# A nanobody against a bacterial PilZ domain-containing protein

The binder covers a patch of β-sheet and its surrounding loops on a bacterial PilZ domain-containing protein. Aromatic and aliphatic side chains fill the middle of this surface, and several arginines line its rim. The binder is a 113-residue nanobody (VHH), numbered sequentially along its chain rather than by an antibody scheme.

Target sequence: MSQERRIYPRAKMKWPVIVKTDEGSMDGVTSDVTPNGVFIHCQKPLRLNMVFEMAISIPNSEHSITAKAEVVWSNRWGPDDEISPRGMGVRFVNISSEARKFIARAAMNNLKSKEVAPELLQTLQTLVIEIDETKSQAA

Starting binder: QVQLQESGGGLVQAGGSLRLSCAASGNISSSDSMGWYRQAPGKEREFVAAIIPELGNLYADSVKGRFTISRDNAKNTVYLQMNSLKPEDTAVYYCASGDGDYWGQGTQVTVSS

Predicted complex (target, then binder):
Amino acid sequence: MSQERRIYPRAKMKWPVIVKTDEGSMDGVTSDVTPNGVFIHCQKPLRLNMVFEMAISIPNSEHSITAKAEVVWSNRWGPDDEISPRGMGVRFVNISSEARKFIARAAMNNLKSKEVAPELLQTLQTLVIEIDETKSQAA
Amino acid sequence: QVQLQESGGGLVQAGGSLRLSCAASGNISSSDSMGWYRQAPGKEREFVAAIIPELGNLYADSVKGRFTISRDNAKNTVYLQMNSLKPEDTAVYYCASGDGDYWGQGTQVTVSS
């Protein structure tokens, strides 16, 4: 069974992204970040179900996240503005447990200053604990 | 091939409600993303709402809090519940597959003041 079925709260964080495809690379910026996937603002969103590699640069950090992702939503229509920008929602199909844990912690920190239901923050804490327990058992 | 058919449009007074339906048939999975778009005369088509199974639902700011997207997976049907309608919501509403390759023919929503 996959823990990717759990819906995590979305944290609004603007992280630079490079989207890598067979046709080249494209710059983007995240708008919403979860341990399961991200929403990416970009000029030429990919088509649904395309699988691609991406690299996320964390501002003011040496942390970098690489992942393989699949397009699960794509808005290629209408005005490209701050309210309804062109972009795509992507789910992670290959990402390290350490990267997922880093994302969960970053999302918790971002959401603590907002009025988010405690149950939703707890989903992020539970993921971190689960990852740490898996590593403890392997040791 | 995917076929999409919208229904539920009509004329409604400002402040009223409508529920749109999008019945999907053909080669489309209940785990696929689906969306609603709209186009008013003389304007570009714009995003309204999307249902994204892995990431949750997404709404344009102009409709957030008033519109709700939902899905009945057994019927392969996506709904758009539209409450507190405004004249600015007047448009042809289209449902679309998440890849944007398949669109319904649209259903007219007219909101009178």

All structures and binding changes here come from computational prediction, with nothing measured in the lab. Each mutant is built on the running best and compared with it.

## CDR3 beside the target's Leu48

Asp99→Asn removes a charge from CDR3, where the aspartate lies against the target's Leu48 and hydrogen-bonds through its backbone to Arg76. With this mutation, the binder's predicted affinity falls. The mutant cannot be placed reliably on the target, so its contacts are unknown. Because asparagine is nearly the same shape, the likely loss is the negative charge, which suits a rim carrying the target's Arg47 and Arg76.

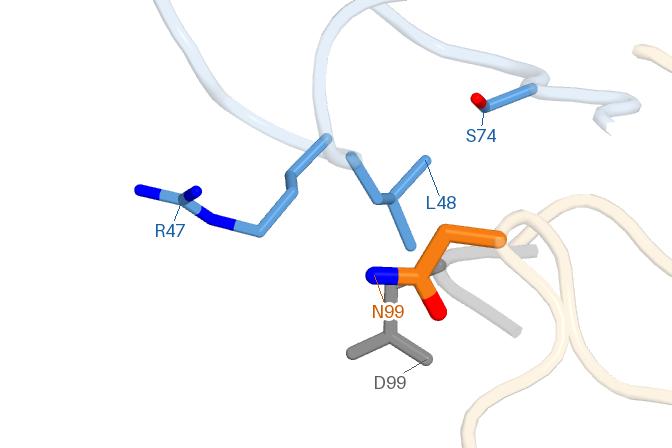
Asp99→Asn near the target's Arg47, Leu48 and Ser74, with the old side chain in gray, the new one in orange and target residues in blue. Each close-up shows one of several predicted models, with close polar atoms joined by dashes; a bond that most other predictions lack is treated as absent in the text.

Gly98→Phe puts a large ring on the neighboring binder position, which only grazes the target's Leu48, Trp73 and Ser74. In the computational screen, this mutation is predicted to weaken binding sharply. No dependable binding mode emerges. The glycine's light contact may mark a close approach of the two backbones, with no cavity for a ring to fill.

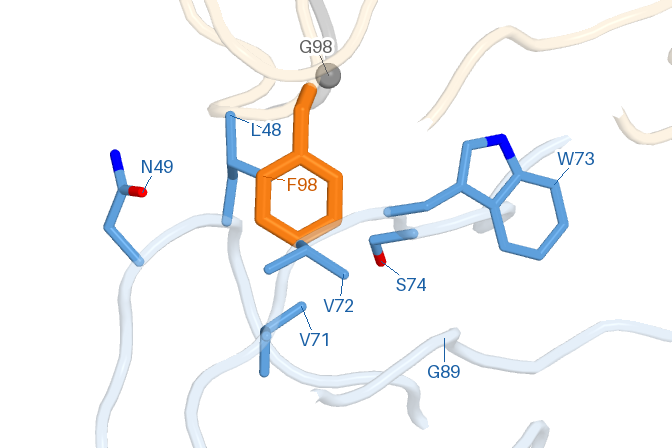
Gly98→Phe, overlaid on the earlier design's pose, with target residues including Leu48, Val72, Trp73 and Ser74.

## CDR2 and the target's Trp73

Ala50→Thr enlarges a CDR2 side chain that rests on the target's Trp73. The binder bearing it underperforms the running best in predicted binding, and its position on the target is uncertain. Threonine branches close to the backbone and adds a hydroxyl, either of which could disturb a snug fit between a methyl group and the indole ring.

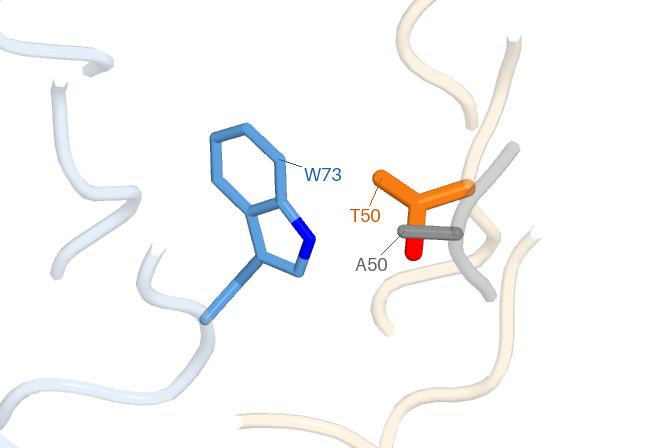
Ala50→Thr beside the target's Trp73.

Gly56→Asp adds an acidic side chain to a CDR2 position with no consistent target contact. Modelled binding by this variant trails far behind that of the running best. There is no trustworthy pose, and the old contacts do not explain the drop. An acid might seem well suited to the target's nearby Arg10, but the loop may be unable to accommodate it at this spot.

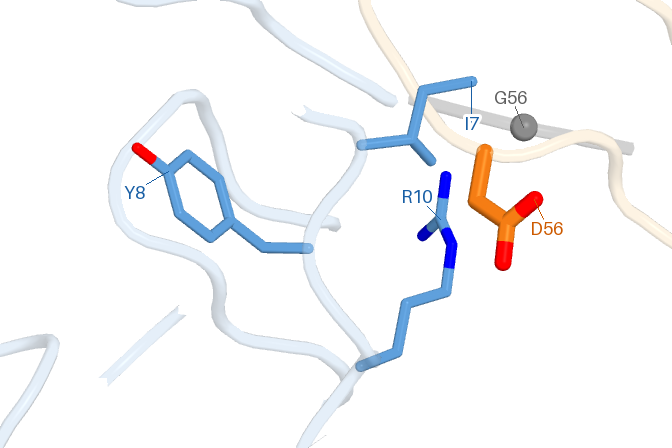
Gly56→Asp near the target's Ile7, Tyr8 and Arg10.

## The rim at the target's Arg47

Asp101→Asn neutralizes the CDR3 residue that forms a salt bridge with the target's Arg47. In this mutant, predicted target binding is diminished, and the arrangement of the complex becomes doubtful. An amide can still form hydrogen bonds, but it cannot balance an arginine's charge, which is probably what matters here.

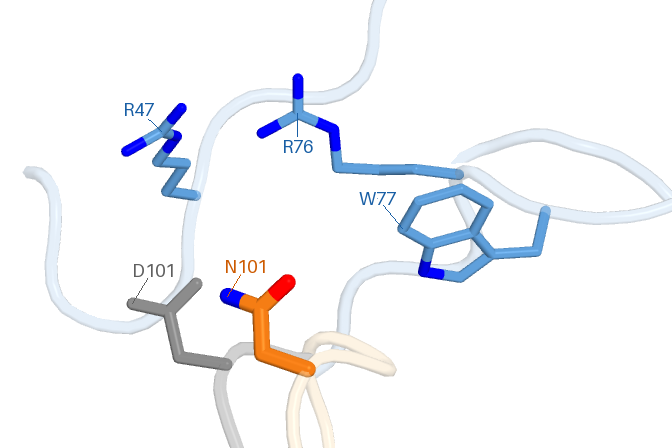
Asp101→Asn with the target's Arg47, Arg76 and Trp77.

Asp101→Ala trims the same salt-bridging residue to a methyl group. What this variant does to computed binding, relative to the running best, is reduce it. Again the nanobody finds no well-defined placement. Both replacements remove the carboxylate, supporting the inference that the pairing with the target's Arg47 helps anchor CDR3.

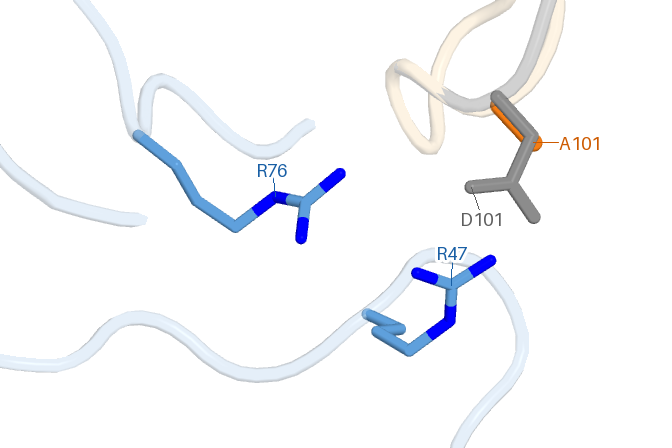
Asp101→Ala, superimposed on the earlier design's pose, with the target's Arg47 and Arg76.

## The target's strand from Val72 to Ser74

Ser33→Glu lengthens and charges a CDR1 residue that hydrogen-bonds to the backbone of the target's Val72. With this change, predicted affinity falls steeply. The modelling gives no convincing complex. Serine already reaches the target's main chain, so glutamate is probably too long, and its charge would be costly to bury there.

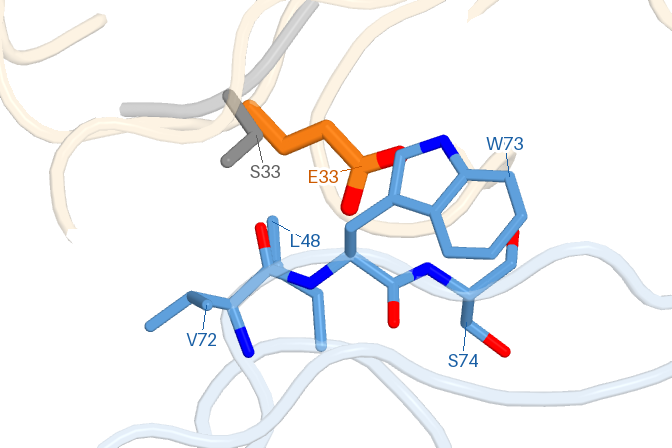
Ser33→Glu, laid onto the earlier design's pose, with the target's Leu48, Val72, Trp73 and Ser74.

Gly98→Asp returns to the CDR3 glycine that brushes the target's Leu48, Trp73 and Ser74. The screen predicts much weaker binding and leaves the pose unresolved. An aromatic ring and a small acid are both heavily penalized here, suggesting that the position needs either glycine's lack of bulk or its backbone flexibility.

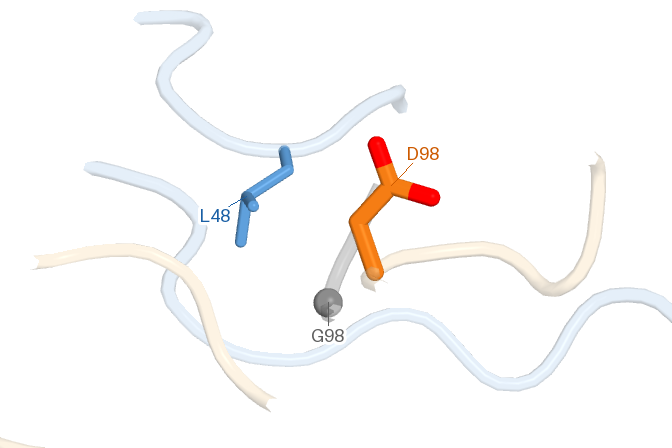
Gly98→Asp beside the target's Leu48.

Ala50→Tyr replaces the binder's methyl group on the target's Trp73 with an aromatic ring. The binder bearing it is predicted to perform far below the running best, and it has no credible docked position. Two rings can stack favorably, but only if there is room. The penalty grows from threonine to tyrosine, as would be expected for a tight space.

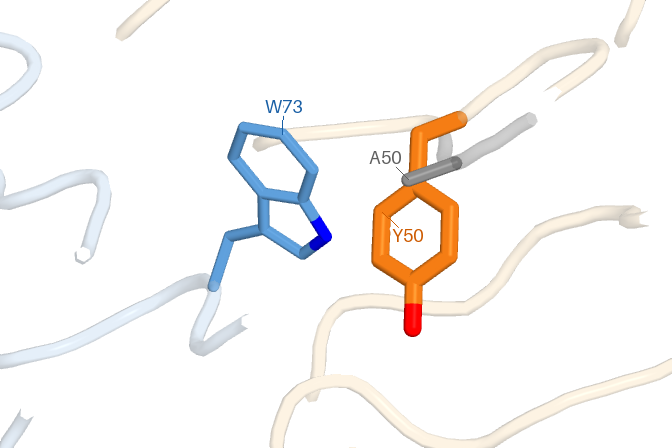
Ala50→Tyr next to the target's Trp73.

## The flanks at the target's Arg10 and Val72

Gly56→Ser gives a small, neutral side chain to the CDR2 glycine that lacks a steady target partner. Predicted binding by this variant resembles that of the running best, which keeps its glycine. The serine hydrogen-bonds to the backbone of the target's Tyr8, and its own backbone bonds to Arg10.

Elsewhere, the binder's Tyr37 gains contact with the target's Trp73, and its Asp61 pairs with Lys12. However, the binder's Glu54 leaves the target's Arg91, and its Leu55 leaves Gly37 and Val72, so gains and losses may cancel. Since serine is tolerated, the trouble with aspartate probably lies in its charge or extra size.

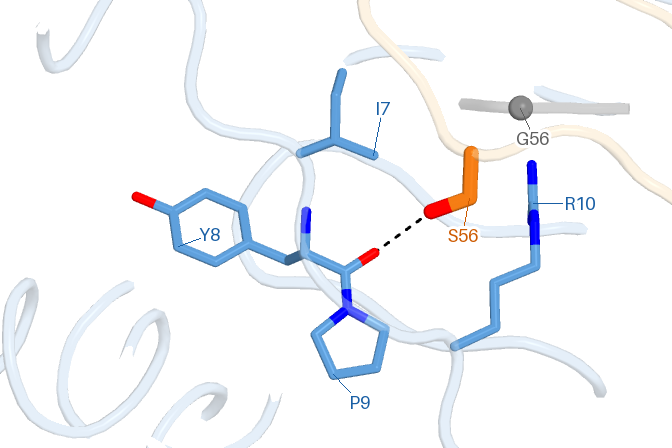
Gly56→Ser alongside the target's Ile7, Tyr8, Pro9 and Arg10.

Ser33→Gly removes the CDR1 side chain at the position bonded to the backbone of the target's Val72. In this mutant, predicted binding is enhanced, and it becomes the running best. Gly33 makes a backbone-to-backbone hydrogen bond with Val72, and the pose shifts.

The binder's Asp32 now lies against the target's Leu48 and hydrogen-bonds to Asn49, although it also approaches the like-charged Glu70. The binder's Leu55 loses contact with the target's Val72 and Val90, and its Leu58 with Phe39. Removing the side chain likely lets CDR1 settle against the strand, which also fits the poor result with glutamate.

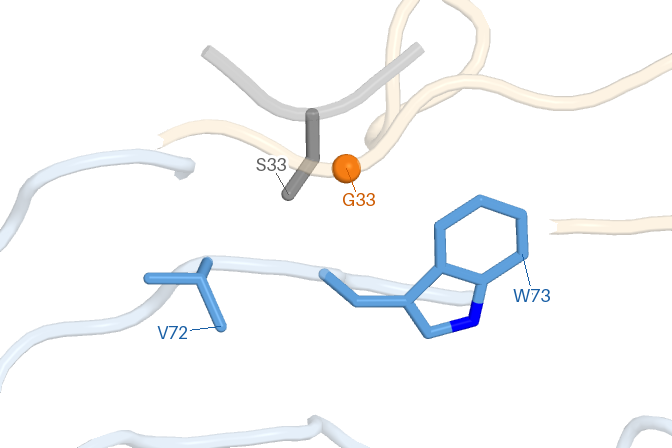
Ser33→Gly at the target's Val72 and Trp73.

Asn57→Glu adds a charge to a CDR2 residue whose backbone hydrogen-bonds to the target's Arg10. Relative to the running best, it does essentially nothing to predicted binding and is not carried forward. Glutamate keeps the same bond and forms no salt bridge. A contact made through the main chain plausibly cares little about which side chain is attached.

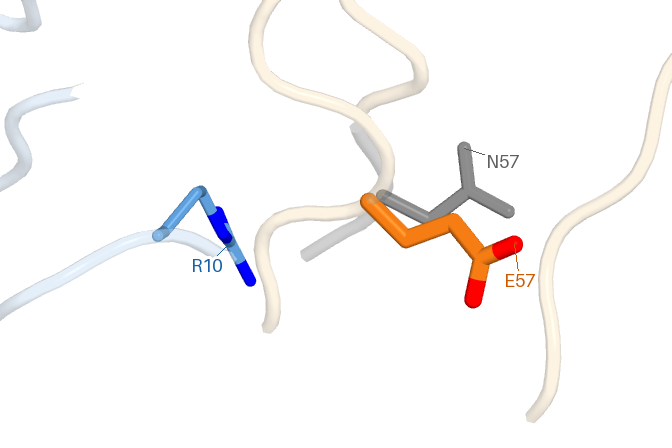
Asn57→Glu near the target's Arg10.

## CDR1 near the target's Glu70 and Arg91

Asp32→Asn neutralizes the binder residue that touches the target's Leu48, bonds to Asn49 and sits close to the acidic Glu70. With this mutation, predicted affinity holds steady, and Asp32 stays. Asparagine keeps both contacts and removes the like-charge pairing. That repulsion apparently costs little, perhaps because water screens it.

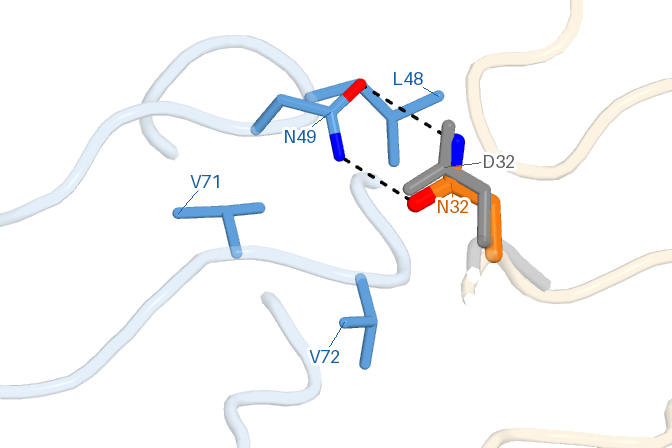
Asp32→Asn with the target's Leu48, Asn49, Val71 and Val72.

Ser31→Arg places a long, basic side chain where the binder makes only glancing contact with the target's Val72. The screen predicts stronger binding, and this mutant becomes the running best. The arginine sits near the target's Arg91, another positive charge. Elsewhere, the binder's Asp61 gains contact with the target's Ile83, while its Glu54 loses a salt bridge with Arg5.

These contacts do not readily explain the gain. Attraction to the target's nearby Glu70 is one possibility, although this structure shows no salt bridge between them.

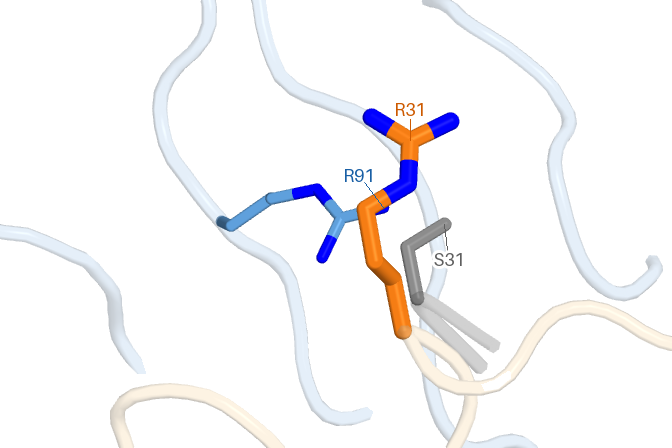
Ser31→Arg near the target's Arg91.

Arg31→Phe swaps the binder's new arginine, close to the target's Arg91, for an uncharged ring. The binder bearing it underperforms the running best in the prediction, so Arg31 is retained. Phenylalanine only skims the target's Val72, and the binder's Asp32 is no longer near Glu70. Removing like-charge neighbors is evidently not enough. With serine and phenylalanine both behind arginine, positive charge or polar reach seems more useful here than bulk alone.

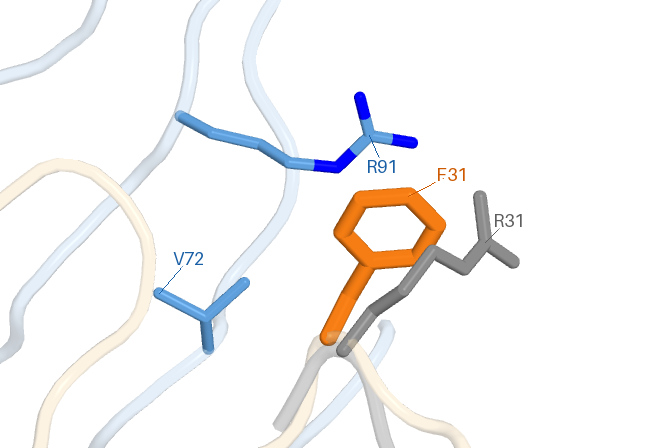
Arg31→Phe with the target's Val72 and Arg91.

## CDR3 and the target's loop around Trp77

Gly100→Gln adds a side chain at a CDR3 position with no persistent target contact. Predicted binding by this variant surpasses that of the running best, and the mutation is kept. Glutamine hydrogen-bonds to the backbone of the target's Ser74, Arg76, Trp77 and Gly78, and it lies against Trp77. Its amide both donates and accepts hydrogen bonds, which likely suits the exposed main chain of this loop.

Elsewhere, the binder's Tyr37 gains contact with the target's Pro79 and its Ile52 with Phe39, while its Glu54 regains the salt bridge with Arg5. Some contacts of the binder's Glu54 with the target's Asn36 are lost, as is that of its Pro53 with Val72.

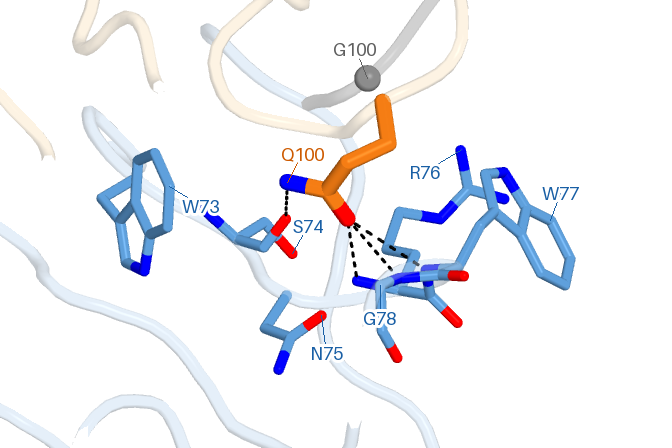
Gly100→Gln against the target's stretch from Trp73 to Gly78.

## The resulting complex

The best design overall carries Ser31→Arg/Ser33→Gly/Gly100→Gln. It is predicted to bind far better than the starting nanobody, and its interface is modelled with confidence. In this complex, the binder's Arg31 does form a salt bridge with the target's Glu70, while remaining near Arg91.

Final binder: QVQLQESGGGLVQAGGSLRLSCAASGNISSRDGMGWYRQAPGKEREFVAAIIPELGNLYADSVKGRFTISRDNAKNTVYLQMNSLKPEDTAVYYCASGDQDYWGQGTQVTVSS

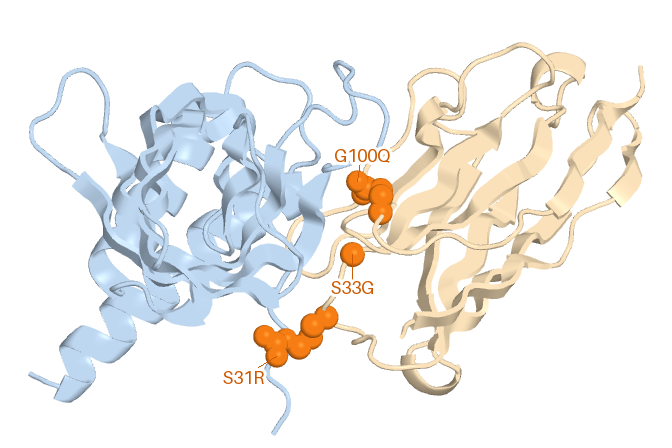
The whole final complex, with the target in pale blue, the binder in pale orange and the side chains that differ from the start as orange spheres.

## What this target wants from a binder

Along the target's central strand, the predictions favor very small binder residues. Gly33 and Gly98 bond backbone to backbone with the target's Val72 and Ser74, and Ala50 fits against Trp73. Around them, the binder's Phe47, Ile52 and Leu55 cover the hydrophobic patch formed by the target's Phe39, Val72 and Trp73, although none of these three binder residues was varied.

At the rim, the predictions favor polar side chains matched to their surroundings. Aspartates at binder positions 99 and 101 suit the region of the target's Arg47 and Arg76, Gln100 engages the backbone around Trp77, and Arg31 reaches Glu70. Binder positions 32, 56 and 57 tolerate asparagine, serine and glutamate, respectively, with no predicted gain.

The changes to avoid, on these predictions, are added bulk at binder positions 33, 50 and 98, loss of the acid at 99 or 101, aspartate at 56, and phenylalanine in place of Arg31.